A phenylalanine on a helix sits in the middle of this site, with a second phenylalanine and a greasy loop nearby and charged side chains around the rim. The target is an accessory gland protein, Acp29AB-like, from the montium subgroup, and the binder is a helical minibinder of 68 residues. Every structure here is a model, so every effect on binding is a prediction.

Target: MLQRGLIFTIISCLLASGLAQENEASASLSSSPEHIKKQIPSSFEQIGSRFFYISRFARKNWFAAADTCRQIGGQLATIQSDEELAAISPHLKRESYWIDMNDLVANGKYVSWSTGKAATYFKWHPNQSEAKLNNEHCVDLFQAEMFYGSCFNKNLFICEAIEEN

Starting binder: MKKHTREERRAMERAFDAELKQIKAKGPSAESKRAVQELVQRYLAFLYAGGLAYLDEEDEEDRRRRPR

The two are predicted to dock like this:
């Protein structure tokens, strides 16, 4: 009967209880006090496989945006692929958003501020192939395309969570 | 602590750009990377000394940037 074949259901609950001793250490961590949640602050949301904070109101120059990301437990976001850009884009207003790309040290050589590593993913708007001004050293995202701009421009910004050490 | 005037903020931006140009003229190196990091830290210290409230202010000049 039945409904009695739902003994699997009961056994699944018991197995979850038995596994809970090992997995509940993890589950306890996810439900525990804030020092355990420091890996992913609550202000960050999952978008695709990673966690981001997308600012909504305060506009900041690039340096202040990067420092704000650090203060909330993250760093300016590095966009890693077309897939990630497509996942992030529906969360954005029709506005410019600072990201973690700059050529402050060497013109035309874009690096992450947070890691110092060379940028490997680019999505330049077509008009960015030529007339770069010599004071434009920071990169913003507008409508799923990348633009150079003055690092002193005030934009919204995207942070990524620092996931593990 | 006294809030920075708009003119003081613009002067700091010009000084930043001038120092950055001098650092970059020496070519990329570990020293120039460190110099840029130190320049950025001094700029952040300037921002915090004048109060972060100006970072939330919008003015006409901040809206005038290269069109998208």
């Amino acid at each position: 009967m039945l409904q009695r074949g739902l003994i699997f259901t009961i056994i699944s609950c018991l197995l979850a209880s038995g596994l809970a001793q090992e997995n509940e250490a993890s589950a306890s961590l996810s439900s525990s006090p804030e020092h355990i949640k420091k890996q992913i602050p609550s202000s960050f949301e999952q978008i695709g496989s990673r966690f981001f904070y997308i600012s909504r109101f305060a506009r900041k120059n690039w340096f202040a945006a990067a420092d704000t990301c650090r203060q909330i437990g993250g760093q300016l976001a590095t966009i890693q692929s077309d897939e990630e850009l497509a996942a992030i884009s529906p969360h954005l207003k029709r506005e410019s958003y600072w990201i973690d790309m700059n050529d402050l040290v060497a013109n035309g050589k874009y690096v992450s501020w947070s890691t110092g590593k060379a940028a490997t993913y680019f999505k330049w708007h077509p008009n960015q192939s030529e007339a770069k001004l010599n004071n434009e050293h920071c990169v913003d995202l507008f409508q799923a395309e990348m633009f150079y701009g003055s690092c002193f421009n005030k934009n919204l910004f995207i942070c990524e969570a620092i996931e593990e050490n | 602590m006294k809030k920075h005037t708009r003119e003081e903020r613009r002067a700091m931006e010009r000084a930043f750009d001038a120092e950055l140009k001098q650092i970059k003229a020496k070519g990329p190196s570990a020293e120039s990377k460190r110099a840029v990091q130190e320049l950025v830290q001094r700029y952040l210290a300037f921002l915090y000394a004048g109060g972060l409230a100006y970072l939330d202010e919008e003015d006409e000049e901040d809206r005038r940037r290269r069109p998208r």

That central residue is target Phe63, and its companion is Phe152. The binder's first two helices cover both, along with the loop holding target Leu104 and Val105, while its tail wraps past target Lys154. Swaps are always in the binder, and each candidate is built on the running best and compared with it.

The first candidate has tyrosine in place of Arg6 and threonine in place of Asp59, neither of which holds a steady target contact. It ranks better and becomes the running best. The new side chains make no steady contact either, so the effect may be indirect: binder Glu58 gains a salt bridge to target Arg59, and binder Arg66 a hydrogen bond to the backbone of target Lys154.

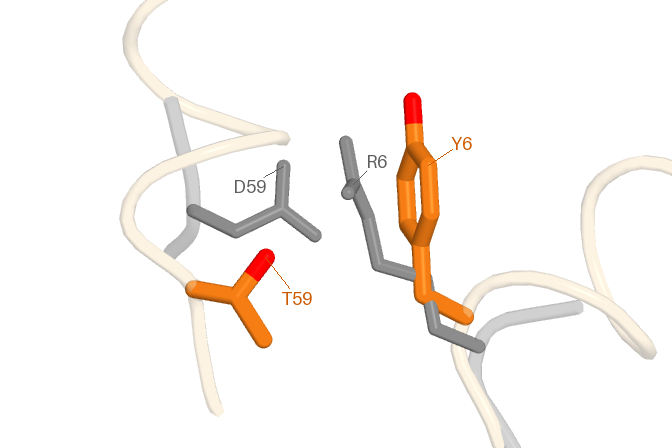
Tyr6 and Thr59, with old side chains gray and new ones orange; target residues, blue in close-ups, are too distant to draw here. Here and below, any dashes link polar atoms that lie close in one sampled model; only those that persist from model to model count as bonds in the text.

Next come aspartate in place of Glu13, methionine in place of Phe16, isoleucine in place of Gln37 and aspartate in place of Glu58. The originals touch target Phe152, both central phenylalanines, Trp113 and Arg59, respectively. Predicted binding is greatly reduced. The pose shifts and Met16 misses target Phe63, suggesting that a flexible chain cannot bridge the two rings as an aromatic does.

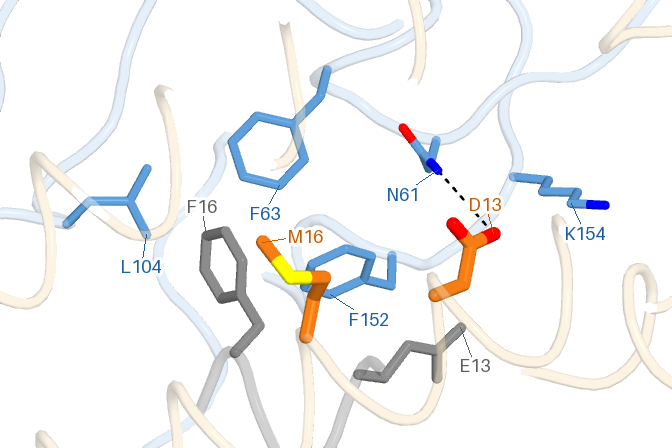
Met16 and Asp13 with target Asn61, Phe63 and Phe152.

Binder Tyr43 lies against both phenylalanines and hydrogen-bonds to target Asn61. This candidate has glutamate in place of Tyr43, alanine in place of Arg65, valine in place of Arg66 and lysine in place of Arg68. Those arginines reach target Asn153, Lys154 and Asp140, respectively. It scores far below the running best. Glu43 loses the hydrogen bond and sets a charge against aromatic rings, while the tail largely lets go. Either could be costly.

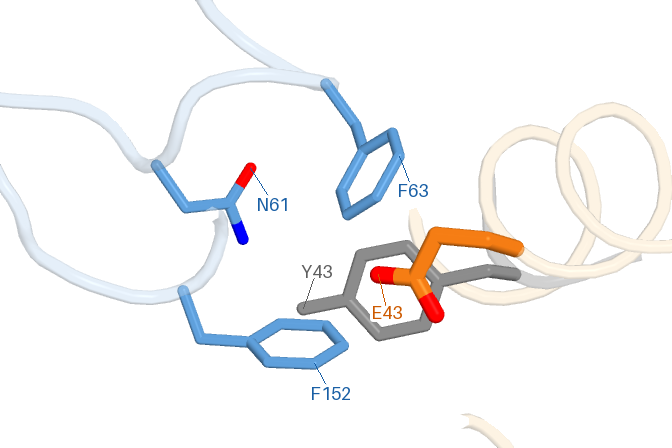
Glu43 with target Asn61, Phe63 and Phe152.

Binder Lys24 hydrogen-bonds to the backbone of target Asp103 and Leu104, and to Asn107 and His137. Arginine in place of Lys24 comes with arginine in place of Glu13, tyrosine in place of Asp56 and leucine in place of Glu57, which touch target Phe152, Lys60 and Lys154 in turn. The predicted effect is negative. Arg24 keeps only the backbone pair of hydrogen bonds, and Tyr56 forfeits the salt bridge to target Lys60, perhaps weakening the charged rim.

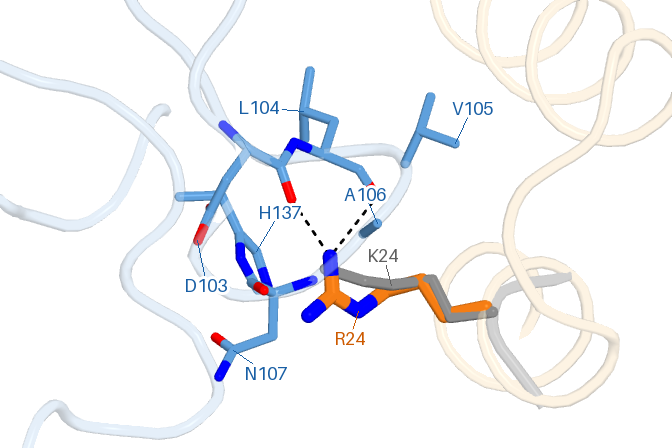
Arg24 beside target residues Asp103 to Asn107 and His137.

Binder Val36 rests on target Leu104 and Val105. Asparagine in place of Val36 arrives with asparagine in place of Ser32, asparagine in place of Leu47 and isoleucine in place of Tyr54, three residues that only graze the target. The candidate ranks far worse, and no reliable pose emerges. A polar amide facing the greasy loop is a plausible cause, though there are no contacts to check.

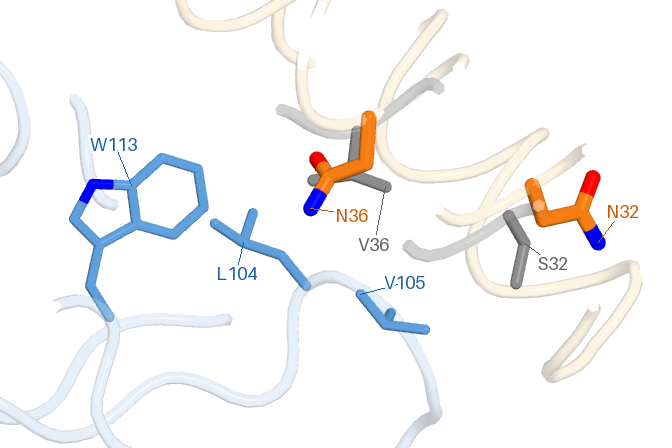
Asn36 and Asn32, overlaid on the earlier pose, with target Leu104, Val105 and Trp113.

Another candidate puts tyrosine in place of Ser32, which brushes target Val105, and glutamine in place of Glu57, whose backbone bonds to target Lys154. Predicted binding is sharply reduced. Gln57 keeps its bond and Tyr32 gains one to the backbone of target Val105, but binder Leu20 and Lys24 stop packing against target Leu104. The bulky ring may be prying them away.

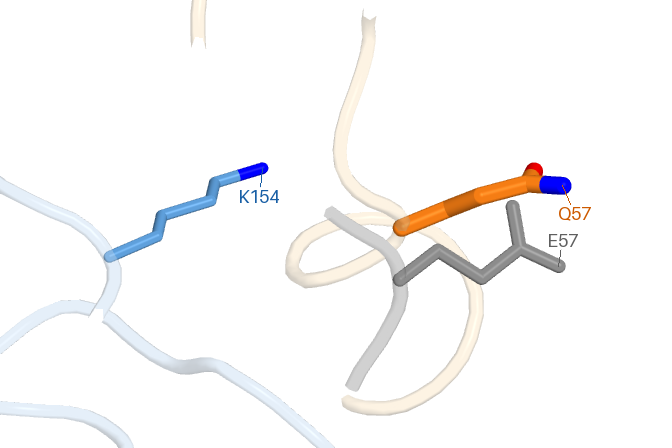
Gln57 and target Lys154, with the old binder overlaid on the new pose.

Now comes glutamine in place of Lys24, at the target's Asp103 loop, with glutamate in place of Lys33, which leans on target Val105. Predicted binding is essentially unchanged, and the running best stays. Gln24 retains both backbone hydrogen bonds and Glu33 still meets the valine, so neither positive charge seems essential.

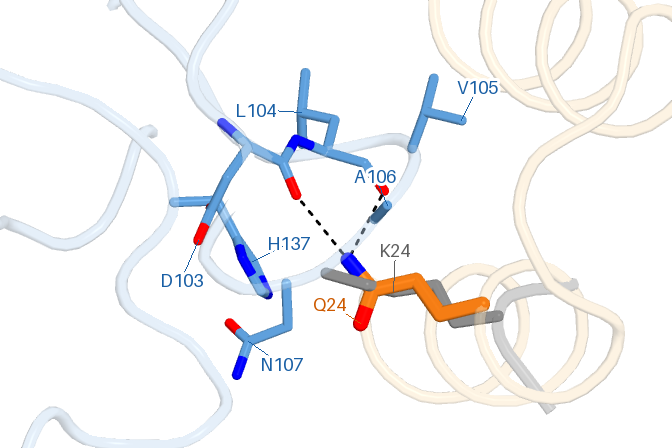
Gln24 beside target Asp103, Leu104, Asn107 and His137.

Tyrosine in place of Lys24 follows, with methionine in place of Tyr48, glutamine in place of Arg65 and alanine in place of Pro67. Binder Tyr48 hydrogen-bonds to target Asp67 and Gln71, and the last two skim target Asn153. The predicted effect is strongly negative. Met48, lacking a hydroxyl, loses steady contact. Tyr24 keeps the backbone bonds but may crowd binder Leu20, which slips off target Leu104.

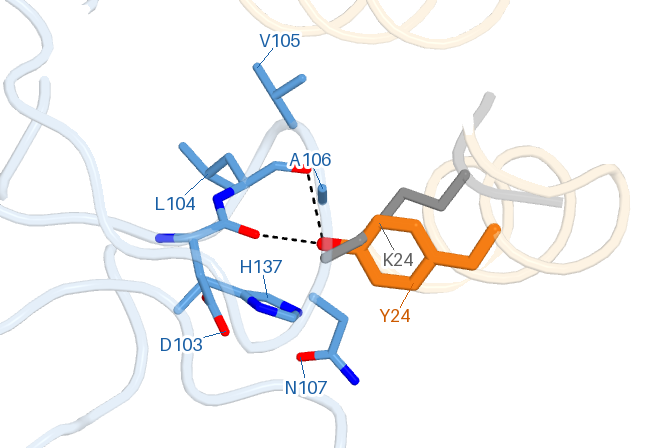
Tyr24 beside target Asp103, Leu104, Asn107 and His137.

Binder Leu47 lightly touches target Asn61 and Ala64. Arginine in place of Leu47 is paired with isoleucine in place of Glu57, next to target Lys154. This scores far below the running best. Arg47 finds no steady partner, Ile57 keeps its backbone bond, and binder Arg66 loses its own bond to that lysine. These modest changes leave so large a drop unexplained.

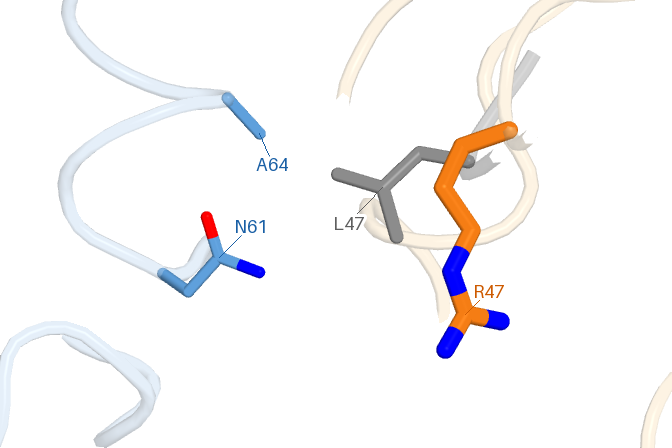
Arg47 with target Asn61 and Ala64.

In the tail, histidine in place of Asp62 accompanies tryptophan in place of Arg66. Both originals hold target Lys154, by a salt bridge and a hydrogen bond to its backbone, respectively. The candidate ranks worse. The pose shifts, His62 bonds to the lysine's backbone, and Trp66 settles on target Gln128 and Phe147. The new packing apparently fails to repay the lost charge pairing.

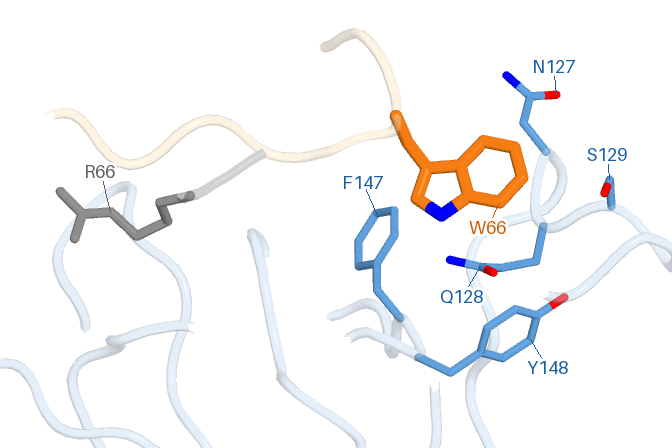
Trp66 near target Gln128 and Phe147, with the old binder overlaid on the new pose.

Binder Leu20 nestles against target Leu104 and His137. Tyrosine in place of Leu20 joins methionine in place of Leu47, arginine in place of Tyr48 and tyrosine in place of Asp56, which face target Ala64, Asp67 and Lys60 in turn. Predicted binding is much reduced. Tyr20 adds hydrogen bonds and Arg48 pairs with target Asp67, but the pose shifts and binder Lys24 loses its bonds to the loop backbone. Tyrosine may be too large here.

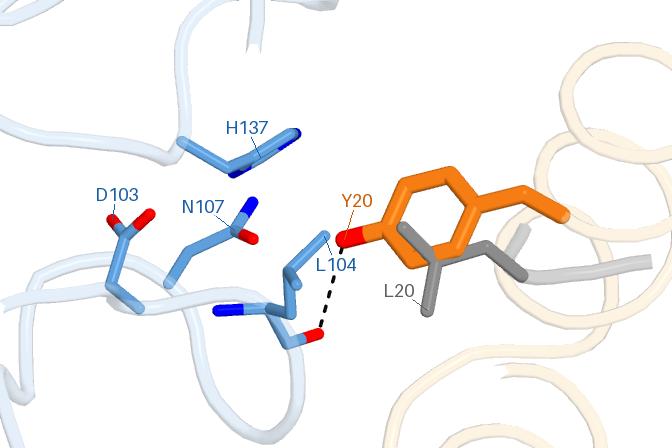
Tyr20 with target Asp103, Leu104, Asn107 and His137.

Glutamine in place of Lys24 and glutamate in place of Lys33 return at the greasy loop. With them come glycine in place of Tyr54, which grazes target Lys154, and aspartate in place of Glu58, which pairs with target Arg59. The candidate scores above the running best and replaces it with all four swaps. Asp58 gives up the salt bridge, while binder Leu55 gains a backbone hydrogen bond to target Lys154. Since the first pair was neutral alone, the gain probably involves the other two, perhaps through glycine letting the chain settle closer.

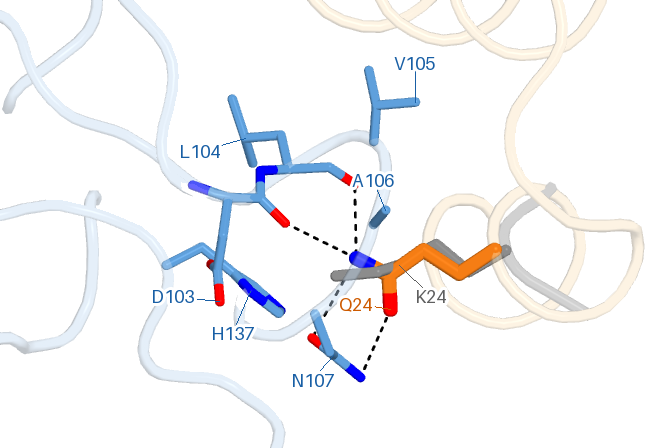
Gln24 with target residues Asp103 to Asn107 and His137.

Phenylalanine in place of Ala30 and methionine in place of Gln41 alter two positions without steady target contact. The candidate ranks about the same and is set aside. Neither new side chain engages the target, so the added hydrophobic surface likely goes unused.

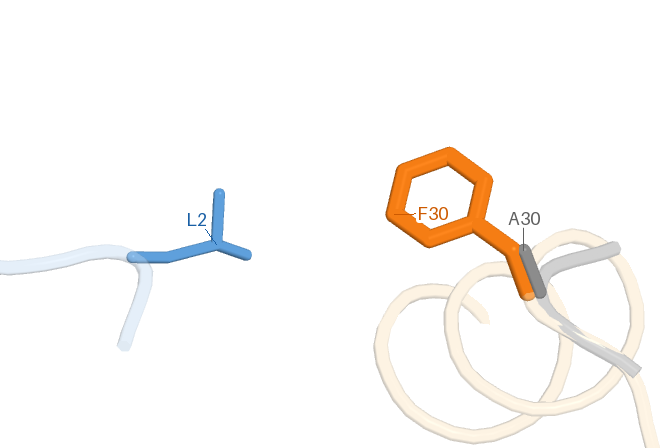
Phe30 with target Leu2.

Then there is asparagine in place of Asp17, which skims target Asn135 and Phe152, and lysine in place of Glu33, on target Val105. The predicted effect is neutral, leaving the running best as it is. Asn17 packs against target Asn135, and Lys33 meets the valine just as glutamate does, again suggesting that charge matters little there.

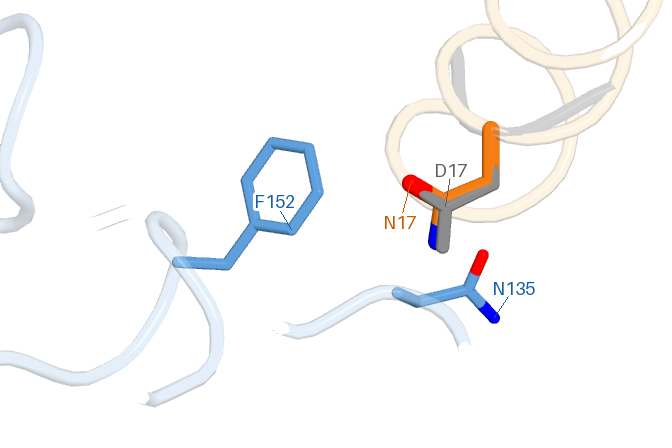
Asn17 with target Asn135 and Phe152.

Tryptophan in place of Phe16 and glutamate in place of Leu20 change the residues covering the target's phenylalanines and Leu104. The candidate ranks far worse. Trp16 reaches all three, and Glu20 hydrogen-bonds to target His137. Burying a carboxylate against leucine probably costs more than that bond returns, and the larger ring may also fit poorly.

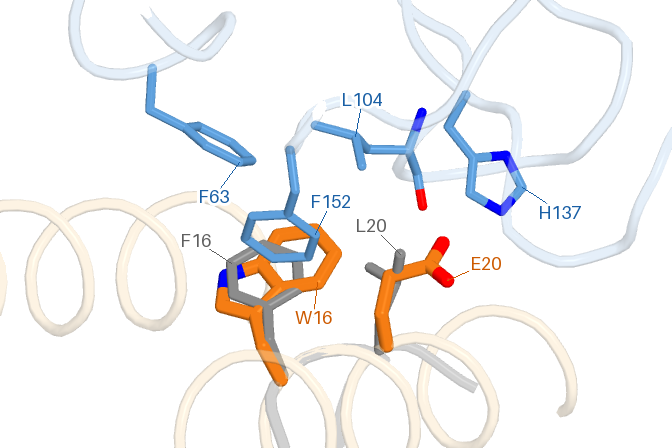
Trp16 and Glu20 with target Phe63, Leu104, His137 and Phe152.

Binder Arg68 pairs with target Asp140, bonds to Ser96 and lies on Phe142 and Phe147. Phenylalanine in place of Arg68 comes with asparagine in place of Phe16, arginine in place of Glu33 and alanine in place of Leu47, facing the target's central rings, Val105 and Ala64. The predicted effect is strongly negative. In a shifted pose, Phe68 keeps only target Phe142 and Asn16 only target Phe152, which likely loosens both tail and core.

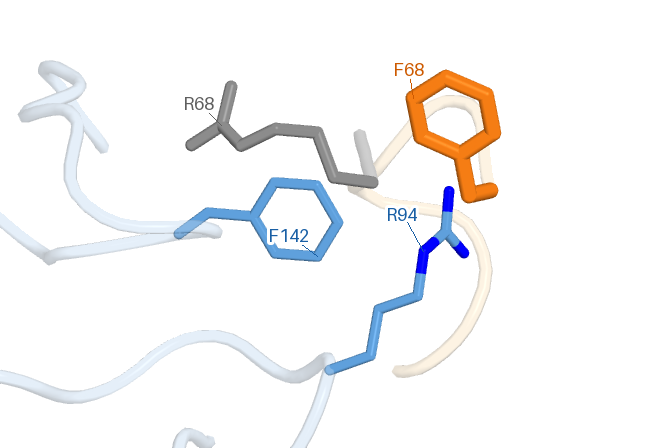
Phe68 near target Arg94 and Phe142, with the old binder overlaid on the new pose.

Binder Leu55 packs against target Ala64. Aspartate in place of Leu55 is combined with asparagine in place of Asp17, lysine in place of Gln24 and glutamate in place of Gln37, which touch target Asn135, the Asp103 loop and Trp113. It scores below the running best. Lys24 regains its old contacts, but Asp55 leaves the alanine, and binder Asp56 loses its salt bridge to target Lys60. With Asn17 and Lys24 tolerated earlier, the new acids are the likelier cause.

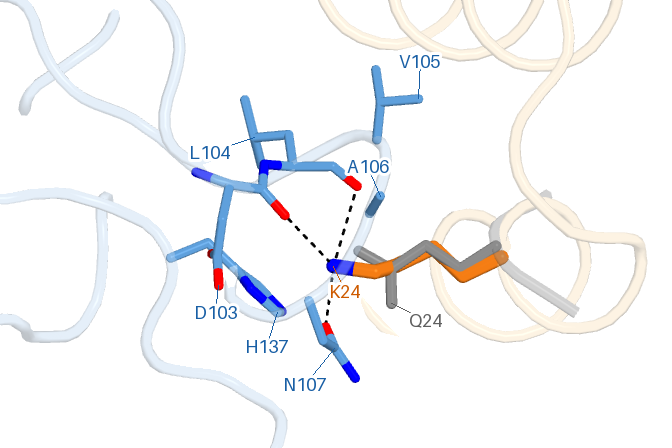
Lys24 with target Asp103, Leu104, Asn107 and His137.

Arginine in place of Gln41, which has no steady target contact, accompanies glycine in place of Leu44, which covers target Phe63 and Asp67. Predicted binding is reduced. Neither newcomer holds the target, the pose shifts, and binder Tyr43 loses target Asn61 and both phenylalanines. Glycine probably leaves a hollow and weakens the helix.

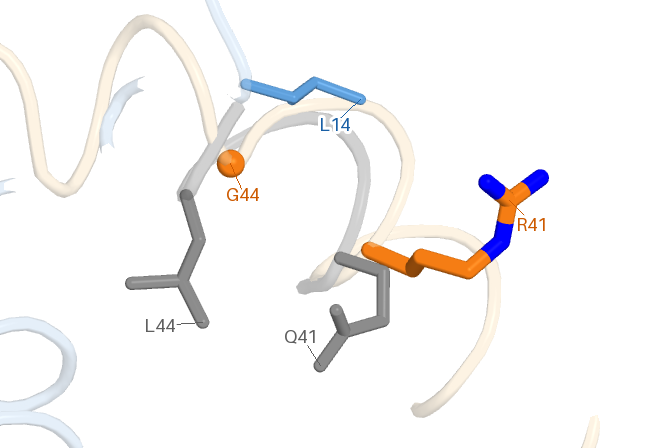
Gly44 and Arg41 with target Leu14, the old binder overlaid on the new pose.

The overall best carries Tyr6, Gln24, Glu33, Gly54, Asp58 and Thr59. It ranks far better than the start, and its interface is predicted with confidence.

Final binder: MKKHTYEERRAMERAFDAELKQIQAKGPSAESERAVQELVQRYLAFLYAGGLAGLDEDTEEDRRRRPR

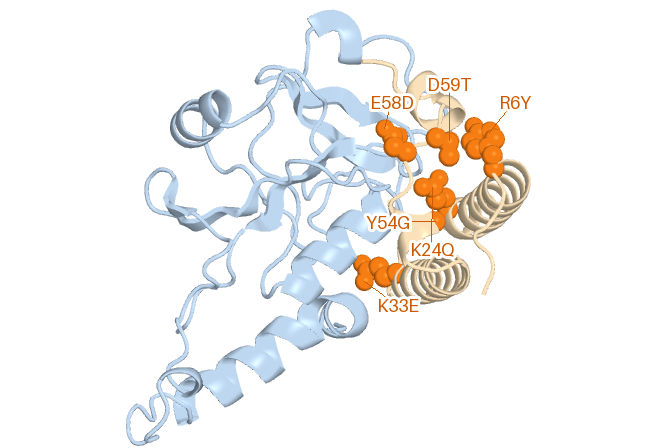
The final complex, with the target pale blue, the binder pale orange and side chains that differ from the start as orange spheres.

Because swaps come in groups, lessons about single positions remain inferences. The predictions favor a close-fitting hydrophobic core: binder Phe16 and Tyr43 across target Phe63 and Phe152, supported by Val40 and Leu44, with binder Leu20 and Val36 on target Leu104. Position 24 suits a slender hydrogen-bond donor, glutamine or lysine, aimed at the loop backbone, and position 33 accepts either charge. Binder Leu47 and Leu55 appear best left hydrophobic.

At the rim, they favor binder Tyr48 against target Asp67 and Gln71, aspartates at 56 and 62 for target Lys60 and Lys154, backbone bonds to that second lysine, and binder Arg68 at target Asp140. They disfavor polar or charged side chains in the core, bulky rings at binder positions 20, 24 and 32, and glycine at 44.